A binder at this site has to satisfy three kinds of chemistry at once: a strand edge with backbone groups available for hydrogen bonding, a largely hydrophobic surface between that strand and the neighboring helices, and several acidic side chains. The target is the UPF0102 protein B5F74_00475 from Collinsella. Every structure and binding outcome described here is a computational prediction, and none comes from an assay.

Target sequence: MGKRKHRIQNRFKTHEEFINACAEDPEMIDTFTAKELGYLGEALACSYLEAQGYDAMCQGYRCPEGEADLVMFDPDSEEVVLVEVKTRRNHTDDDCLYPELAVDERKQRRYERIAARYQMEYFPVFALRFDVIAVTLRPGFLAEIEHLVSAFEWDCQQ

Starting minibinder, 63 residues: MKKKSKKIKLEIAERAIEELKEEIQEQIKKKKDSRFVIDMLDLIALNLLRFFVKKIKKEIEKE

Structure prediction before any mutation:
């Protein structure tokens, strides 16, 4: 995560150029490194959520406390959603291991600090939620998505 | 003239976004468990349309 910009500049100058390349030659995706798959997975997850009615607020929120892959707004629940995206590929049609969706207490506390920072920068934010999206890239240019809504609750009464 | 053309392009792009969202939603409805299998190229196309809309909106605002 910490060298995302440098990696993209070595091959592509912008996120838009990266995604355009995927559209023009999707077979290039088969050659992507883990970092490139992560960037693609974040874009795919963002599109998935937008298709579900979410509004994209930010791709890649960075602050001293850490990073959130996506910041979305869910208009149905009126929540700002910090999203962690976990991406991997499955080159076969066999049963596969899906990315782990669990969030341990250390990660939960880190996300709570990121959320507090976000609320301070974009005041007022009245409700926050944390989601995890697992993206598995399958043969035939298919994205298998599992969405864990509210992986843990933000306790605004703390 | 030019501003009117950009607004027409914006309207066309926003309509394309909504149609693509509907197609993606139909793919989601087809799955039967907690995992959704979606055409990666449709998700990529939606991302590109969002970049295009953002660019046009910025150009209109810069008038």
């Amino acid at each position: 995560m910490g060298k995302r910009k440098h990696r993209i500049q070595n091959r592509f100058k912008t996120h838009e150029e990266f995604i355009n390349a995927c559209a023009e030659d999707p077979e290039m995706i088969d050659t992507f490194t883990a970092k490139e798959l992560g960037y693609l997975g974040e874009a795919l997850a963002c599109s998935y959520l937008e298709a579900q009615g979410y509004d994209a607020m930010c791709q890649g929120y960075r602050c001293p406390e850490g990073e959130a892959d996506l910041v979305m707004f869910d208009p149905d629940s009126e929540e700002v959603v910090l999203v962690e995206v976990k991406t991997r590929r499955n080159h076969t049609d066999d049963d596969c291991l899906y990315p782990e969706l669990a969030v341990d207490e250390r990660k939960q506390r880190r996300y709570e600090r990121i959320a507090a920072r976000y609320q301070m920068e974009y005041f007022p934010v009245f409700a926050l939620r944390f989601d995890v999206i697992a993206v598995t890239l399958r043969p035939g240019f298919l994205a298998e998505i599992e969405h864990l809504v509210s992986a843990f609750e933000w306790d605004c009464q703390q | 003239m030019k501003k009117k053309s950009k607004k027409i392009k914006l309207e066309i792009a926003e309509r394309a976004i909504e149609e693509l969202k509907e197609e993606i939603q139909e793919q989601i409805k087809k799955k039967k468990d907690s995992r959704f299998v979606i055409d990666m190229l449709d998700l990529i196309a939606l991302n590109l349309l969002r970049f295009f809309v953002k660019k046009i909106k910025k150009e209109i605002e810069k008038e």

The binder's first helix rests near target A51. Its short strand pairs with the target's strand edge, and its second helix lays M40, L43, I44 and L48 on the hydrophobic surface. Each variant is made from and compared with the working design, the best sequence so far.

## Variant 1

K21->L/Q25->Y/L43->Q is predicted to be severely damaging. The binder has no reliable placement, so only the old contacts can guide us. Binder K21 and Q25 meet target A51, while binder L43 nestles against target L44, S47 and Y48. A polar amide in that mostly nonpolar spot is a plausible cause, though the swaps cannot be separated.

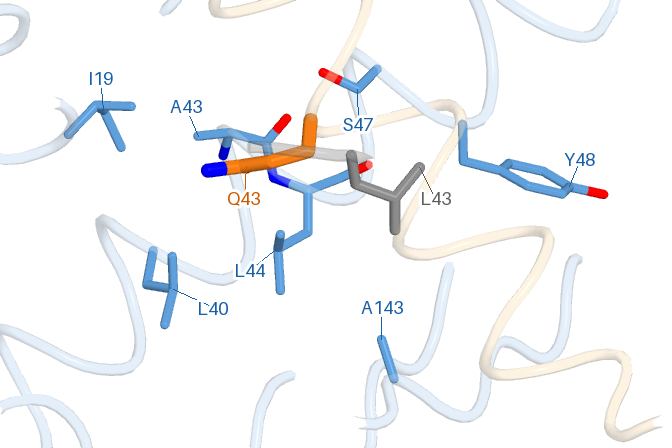
Binder L43->Q is overlaid on the earlier pose near target L44, S47 and Y48, with the old side chain gray, the new one orange and target residues blue. Each close-up shows one of several predicted models, with close polar atoms joined by dashes; the description keeps to bonds found in a majority of the models.

## Variant 2

With L43->F/F51->I, predicted affinity is lower. Binder F43 reaches target A43 but loses target Y48, and binder I51 adds target I19. Nearby, binder I44 and L46 lose their contacts with target L40 and S47, respectively, suggesting that the larger ring disturbs the seating of the second helix.

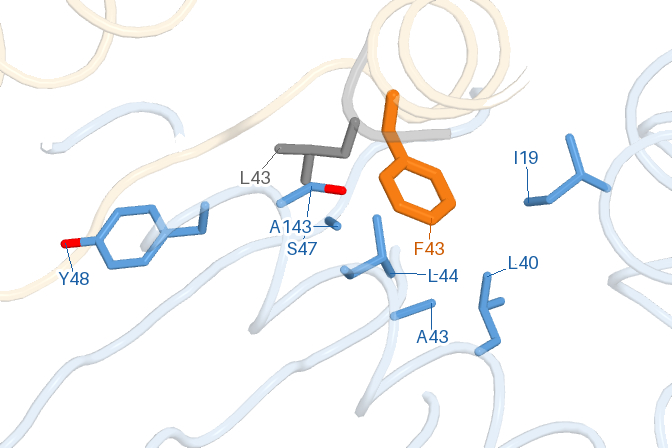
Binder L43->F is shown with target A43, L44, S47 and Y48.

## Variant 3

R35->E/M40->I/F51->L is predicted to be tolerated, with no clear gain, and is not kept. In the binder's loop, E35 trades a salt bridge with target E144 for one with target R138, while remaining near the like charge of E144. Binder I40 and L51 broaden their packing, but binder N47 loses its hydrogen bonds. Gains and losses may cancel.

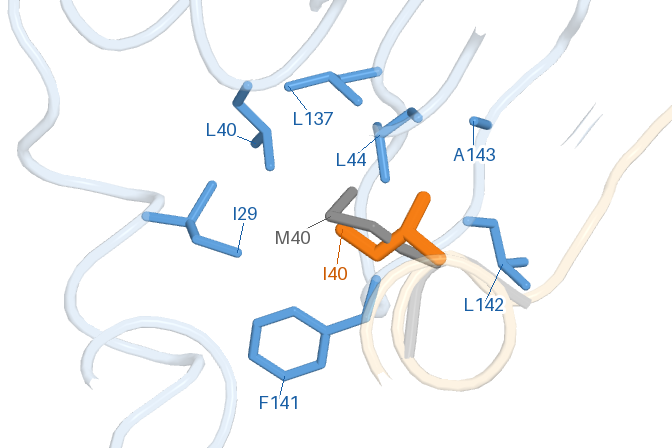
Binder M40->I is shown among target L44, L137, F141, L142 and A143.

## Variant 4

Q25->M/D39->S leaves predicted affinity about level, so the working design stands. Binder M25 replaces a hydrogen bond to the backbone of target A51 with packing against target A51 and Q52, apparently a fair exchange. Binder position 39 only grazes the target with either side chain.

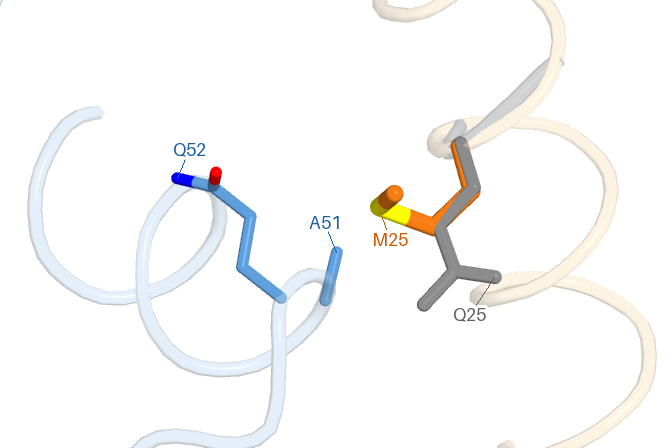
Binder Q25->M appears beside target A51 and Q52.

## Variant 5

K21->I/F51->L is predicted to bind more weakly. Binder I21 loses steady contact with target A51, as does binder I24, and binder Q25 gives up its hydrogen bond there. Binder L51 touches target E16 and I19. Since that leucine also appears in a tolerated variant, the first helix is the likelier source of trouble.

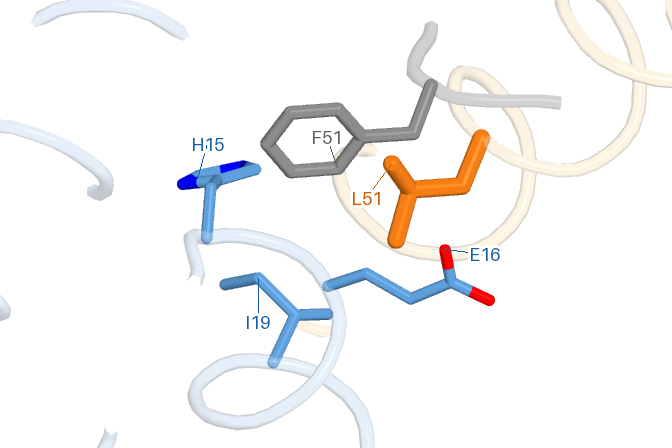
Binder F51->L is shown with target H15, E16 and I19.

## Variant 6

V37->D/L43->D is far inferior by the score, and no dependable complex emerges. Binder V37 originally lies against target L142 and E144, and binder L43 against target L44 and Y48. The aspartates would probably bring charge repulsion at the first site and costly burial of a charge at the second.

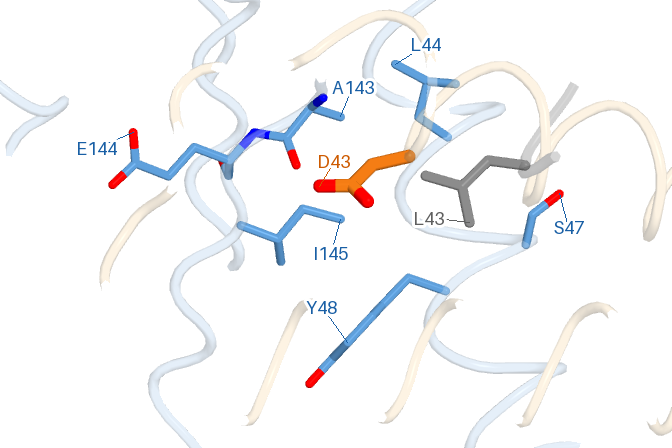
Binder L43->D is overlaid on the earlier pose near target L44, S47 and Y48.

## Variant 7

For R35->M/L46->S, predicted affinity is much lower, and the binding geometry is uncertain. Methionine cannot reproduce the salt bridge from binder R35 to target E144. Serine offers less surface than binder L46 to target S47 and is generally less favorable in a helix. Either change could contribute.

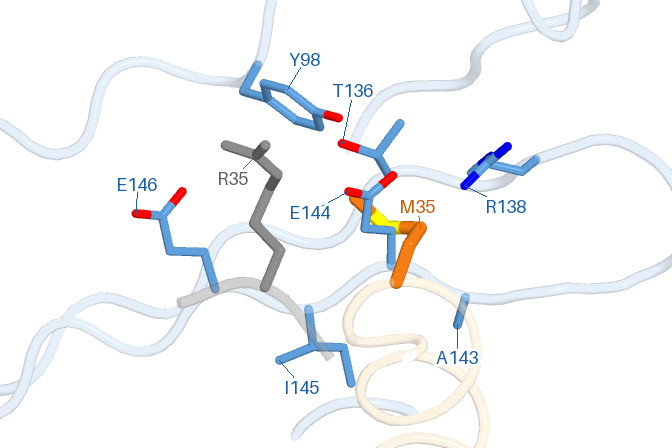
Binder R35->M is superimposed on the earlier pose by target Y98, E144 and E146.

## Variant 8

L43->Y/I44->L is predicted to bind far more weakly, with no trustworthy pose. These adjacent binder positions normally cover target A23, L40, L44, S47 and Y48. Tyrosine may be too bulky at binder position 43, consistent with the phenylalanine variant, but its effect is not isolated.

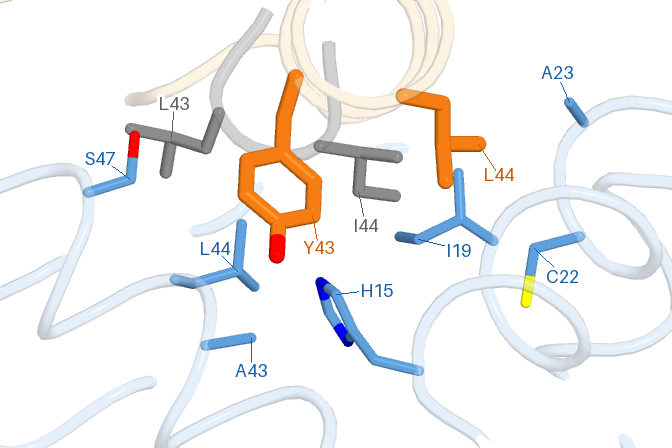
Binder L43->Y/I44->L is drawn with target I19, A23, A43, L44 and S47.

## Variant 9

I28->L/I38->P/I44->Q is predicted to be highly damaging, leaving the binder's placement unresolved. Binder I38 normally forms a backbone hydrogen bond with target A143, and proline, lacking an amide hydrogen, is poorly suited to strand pairing. Binder Q44 would also put a polar group near target A23 and L40, while binder L28 could alter the fit against target Y48.

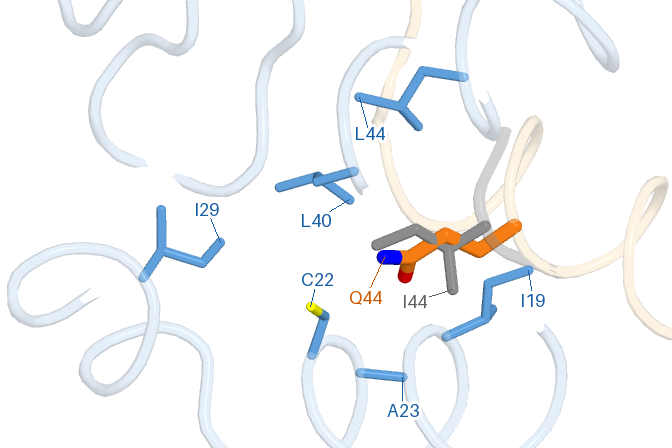
Binder I44->Q is drawn with target I19, A23, L40 and L44.

## Variant 10

Predicted affinity falls sharply with F36->A/L46->R/K55->E, and no convincing pose remains. The swaps remove a ring from beside target Y48, introduce a charge near target S47, and reverse the charge that pairs with target E16. This variant alone cannot show which matters most.

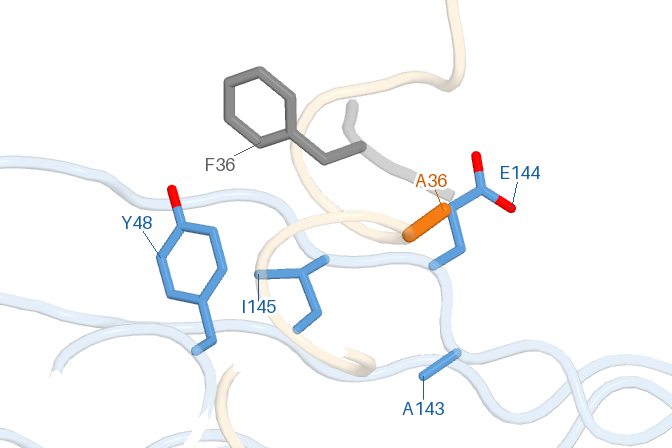
Binder F36->A is overlaid on the earlier pose near target Y48 and I145.

## Variant 11

Q25->F/R35->N/M40->L is markedly inferior by the score. Binder F25 loses the hydrogen bond to target A51 and hardly engages the surface. Binder N35 offers target E144 a hydrogen bond in place of a salt bridge, and binder L40 no longer reaches target L137. Several modest losses may add up.

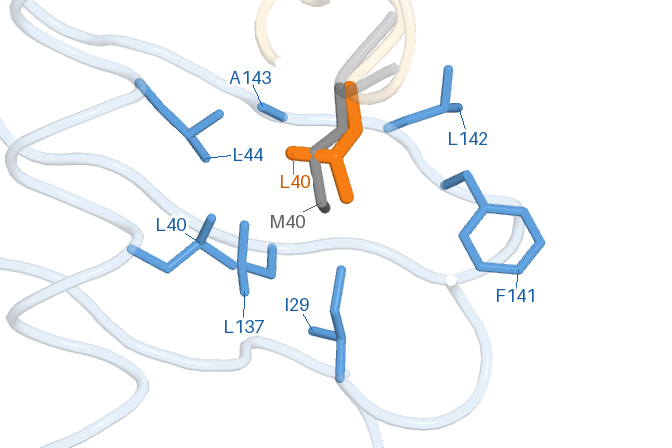
Binder M40->L is shown among target L44, L137, F141 and L142.

## Variant 12

I38->V/K55->E is predicted to be tolerated, though it is not adopted. Binder V38 loses contact with target Y48 but retains the backbone bond to target A143. Binder E55 now faces the like charge of target E16, which suggests that the original salt bridge is dispensable.

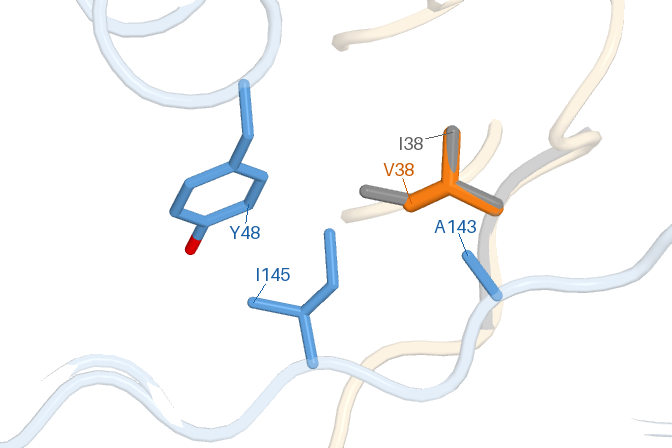
Binder I38->V appears with target Y48, A143 and I145.

## Variant 13

S34->Y/V37->K makes little difference to predicted affinity and is set aside. In the binder's loop, Y34 finds target Y98. On its strand, K37 stays against target E144 but leaves target L142, so one packing contact may compensate for another.

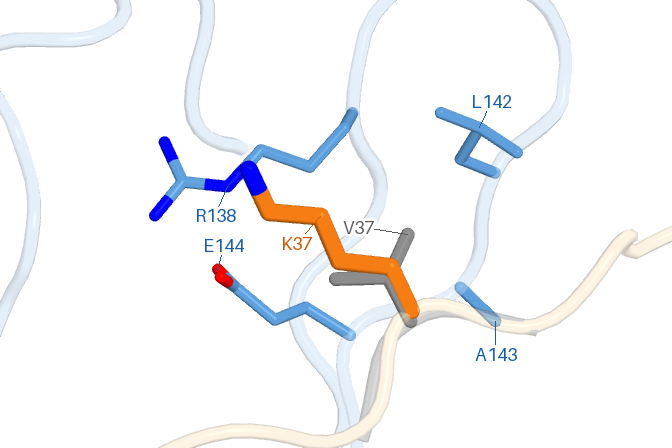
Binder V37->K is shown near target L142 and E144.

## Variant 14

L46->N/F51->K/K55->N is predicted to bind much more weakly, without a well-defined pose. The binder's second helix gives up hydrophobic side chains beside target S47 and E16, along with its salt bridge to E16. Given variant 12, the lost hydrophobic surface seems the better explanation.

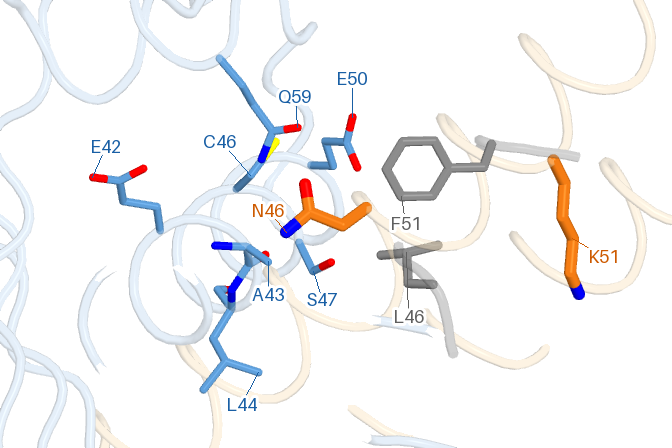
Binder L46->N/F51->K is overlaid on the earlier pose near target A43, S47 and E50.

## Variant 15

V37->I/L41->M/I44->L is predicted to be advantageous and becomes the working design. Binder I37 keeps target L142 and E144. Binder M41 moves from target P26 to A23 and F141, while binder L44 moves from target A23 and L40 to target I19, L44 and F141. Fuller hydrophobic packing plausibly outweighs the hydrogen bonds lost at target A51 and S47. The presence of I44->L here also points toward the tyrosine as the problem in variant 8.

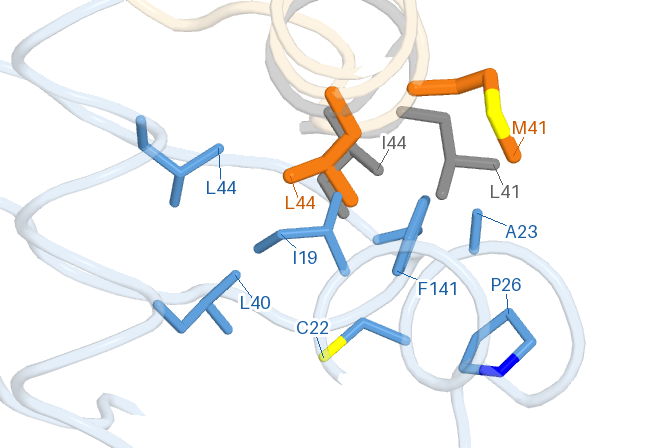
Binder L41->M/I44->L is shown with target I19, A23, P26, L44 and F141.

## Variant 16

With M40->R/L46->A/L48->H, predicted affinity is far lower. Binder R40 hydrogen-bonds to the backbones of target P26 and R138 but abandons target L137, L142 and A143. Binder A46 scarcely reaches target S47, and binder H48 leaves target I19 and N20 for E16. The new polar contacts apparently cannot replace the lost packing.

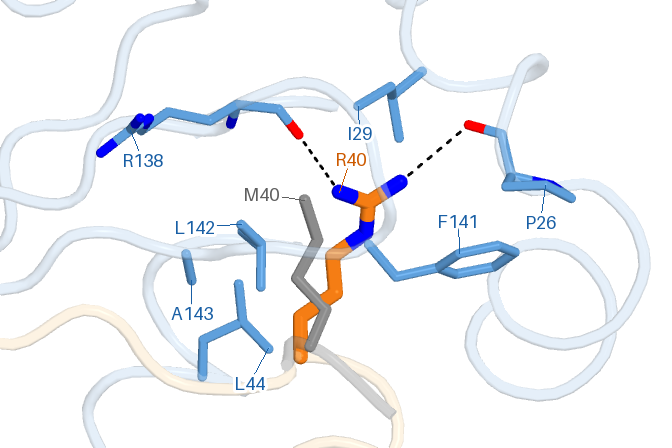
Binder M40->R appears among target P26, L44, R138 and F141.

## Variant 17

R35->E/D39->M is predicted to be strongly damaging. Binder E35 replaces packing against target E144 with a close approach of like charges, and binder M39 remains peripheral. Binder M41 and L44 both lose target F141. Because R35->E also occurs in tolerated variant 3, repulsion alone is an incomplete explanation, and the altered packing may matter.

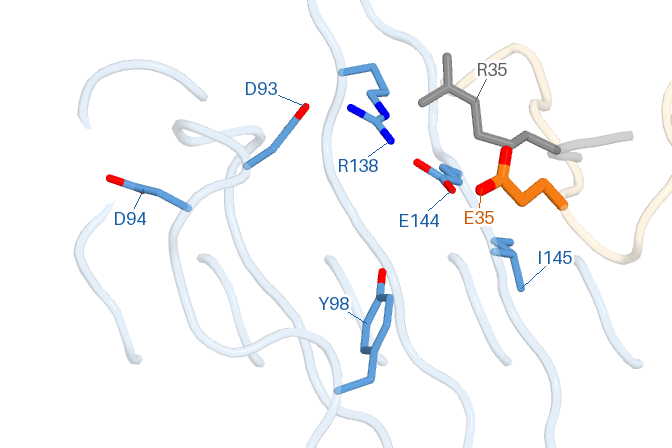
Binder R35->E is shown near target Y98, R138 and E144.

## Variant 18

Q25->R/F36->A is predicted to bind more tightly, and both swaps enter the working design. Where binder Q25 has come to skim the surface, R25 packs against target A51 and hydrogen-bonds to its backbone. Binder A36 keeps the backbone bond to target I145 and loses target Y48, which binder I38 now contacts again. The ring thus appears unnecessary in this setting, although neither swap can claim the gain alone.

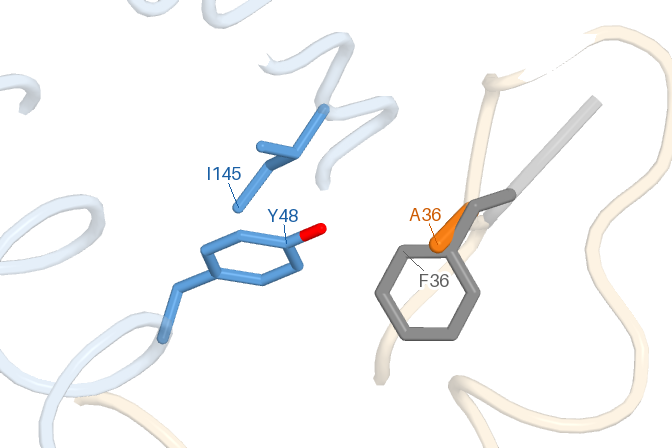
Binder F36->A is shown beside target Y48 and I145.

## Variant 19

L46->V/K55->R is greatly inferior by the score and is discarded. The binder shifts, and neither new side chain holds a steady contact, leaving behind target S47 and E16. Binder M40 also loses target L142 and A143. The swaps look conservative, but valine's shorter, beta-branched side chain may suit this helix poorly.

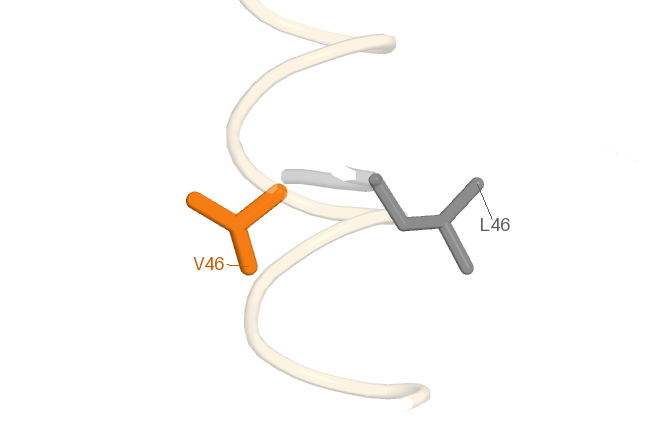
Binder L46->V is shown with the old binder laid onto the new pose and no target residue near enough to draw.

## The resulting design

The best design is variant 18, which carries Q25->R/F36->A/V37->I/L41->M/I44->L. It is far superior to the start by the score, and its interface is predicted with confidence.

Final sequence: MKKKSKKIKLEIAERAIEELKEEIREQIKKKKDSRAIIDMMDLLALNLLRFFVKKIKKEIEKE

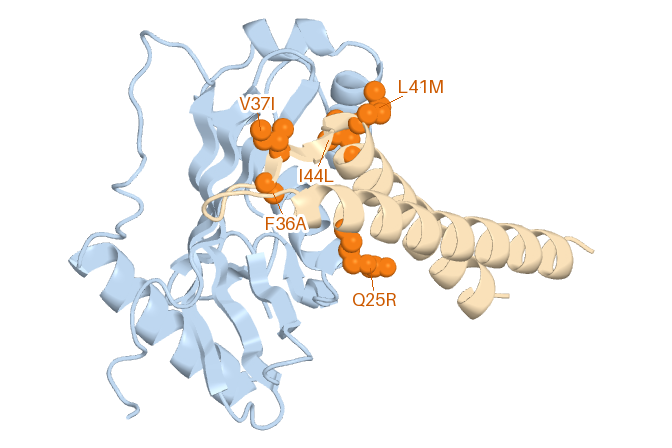
The final complex has the target in pale blue and the binder in pale orange, with side chains that differ from the start as orange spheres.

## What this target wants

The predictions favor a paired strand beside a closely fitted hydrophobic helix. Binder positions 36, 38 and 40 make backbone hydrogen bonds to target I145, A143 and F141, and alanine can suffice at 36. Flexible or aliphatic side chains suit the helix: binder M40 reaches target L137, binder M41 and L44 share target F141, and binder L48 covers target I19. Leucine is favored at binder positions 43 and 46, since every variant replacing either fares worse, though always with other swaps present.

Around this core, the predictions favor binder R25 at the backbone of target A51, binder R35 beside target E144 and E146, and a hydrophobic residue at binder position 51. Binder N47 and R50 supply polar contacts but are never varied, while the salt bridge from binder K55 seems optional.

The predictions argue against polar or aromatic residues at binder position 43, small or polar ones at 46, a charge at 40, and proline in the strand. Extra hydrogen bonds appear to be a poor bargain when they cost the hydrophobic packing at the center of the site.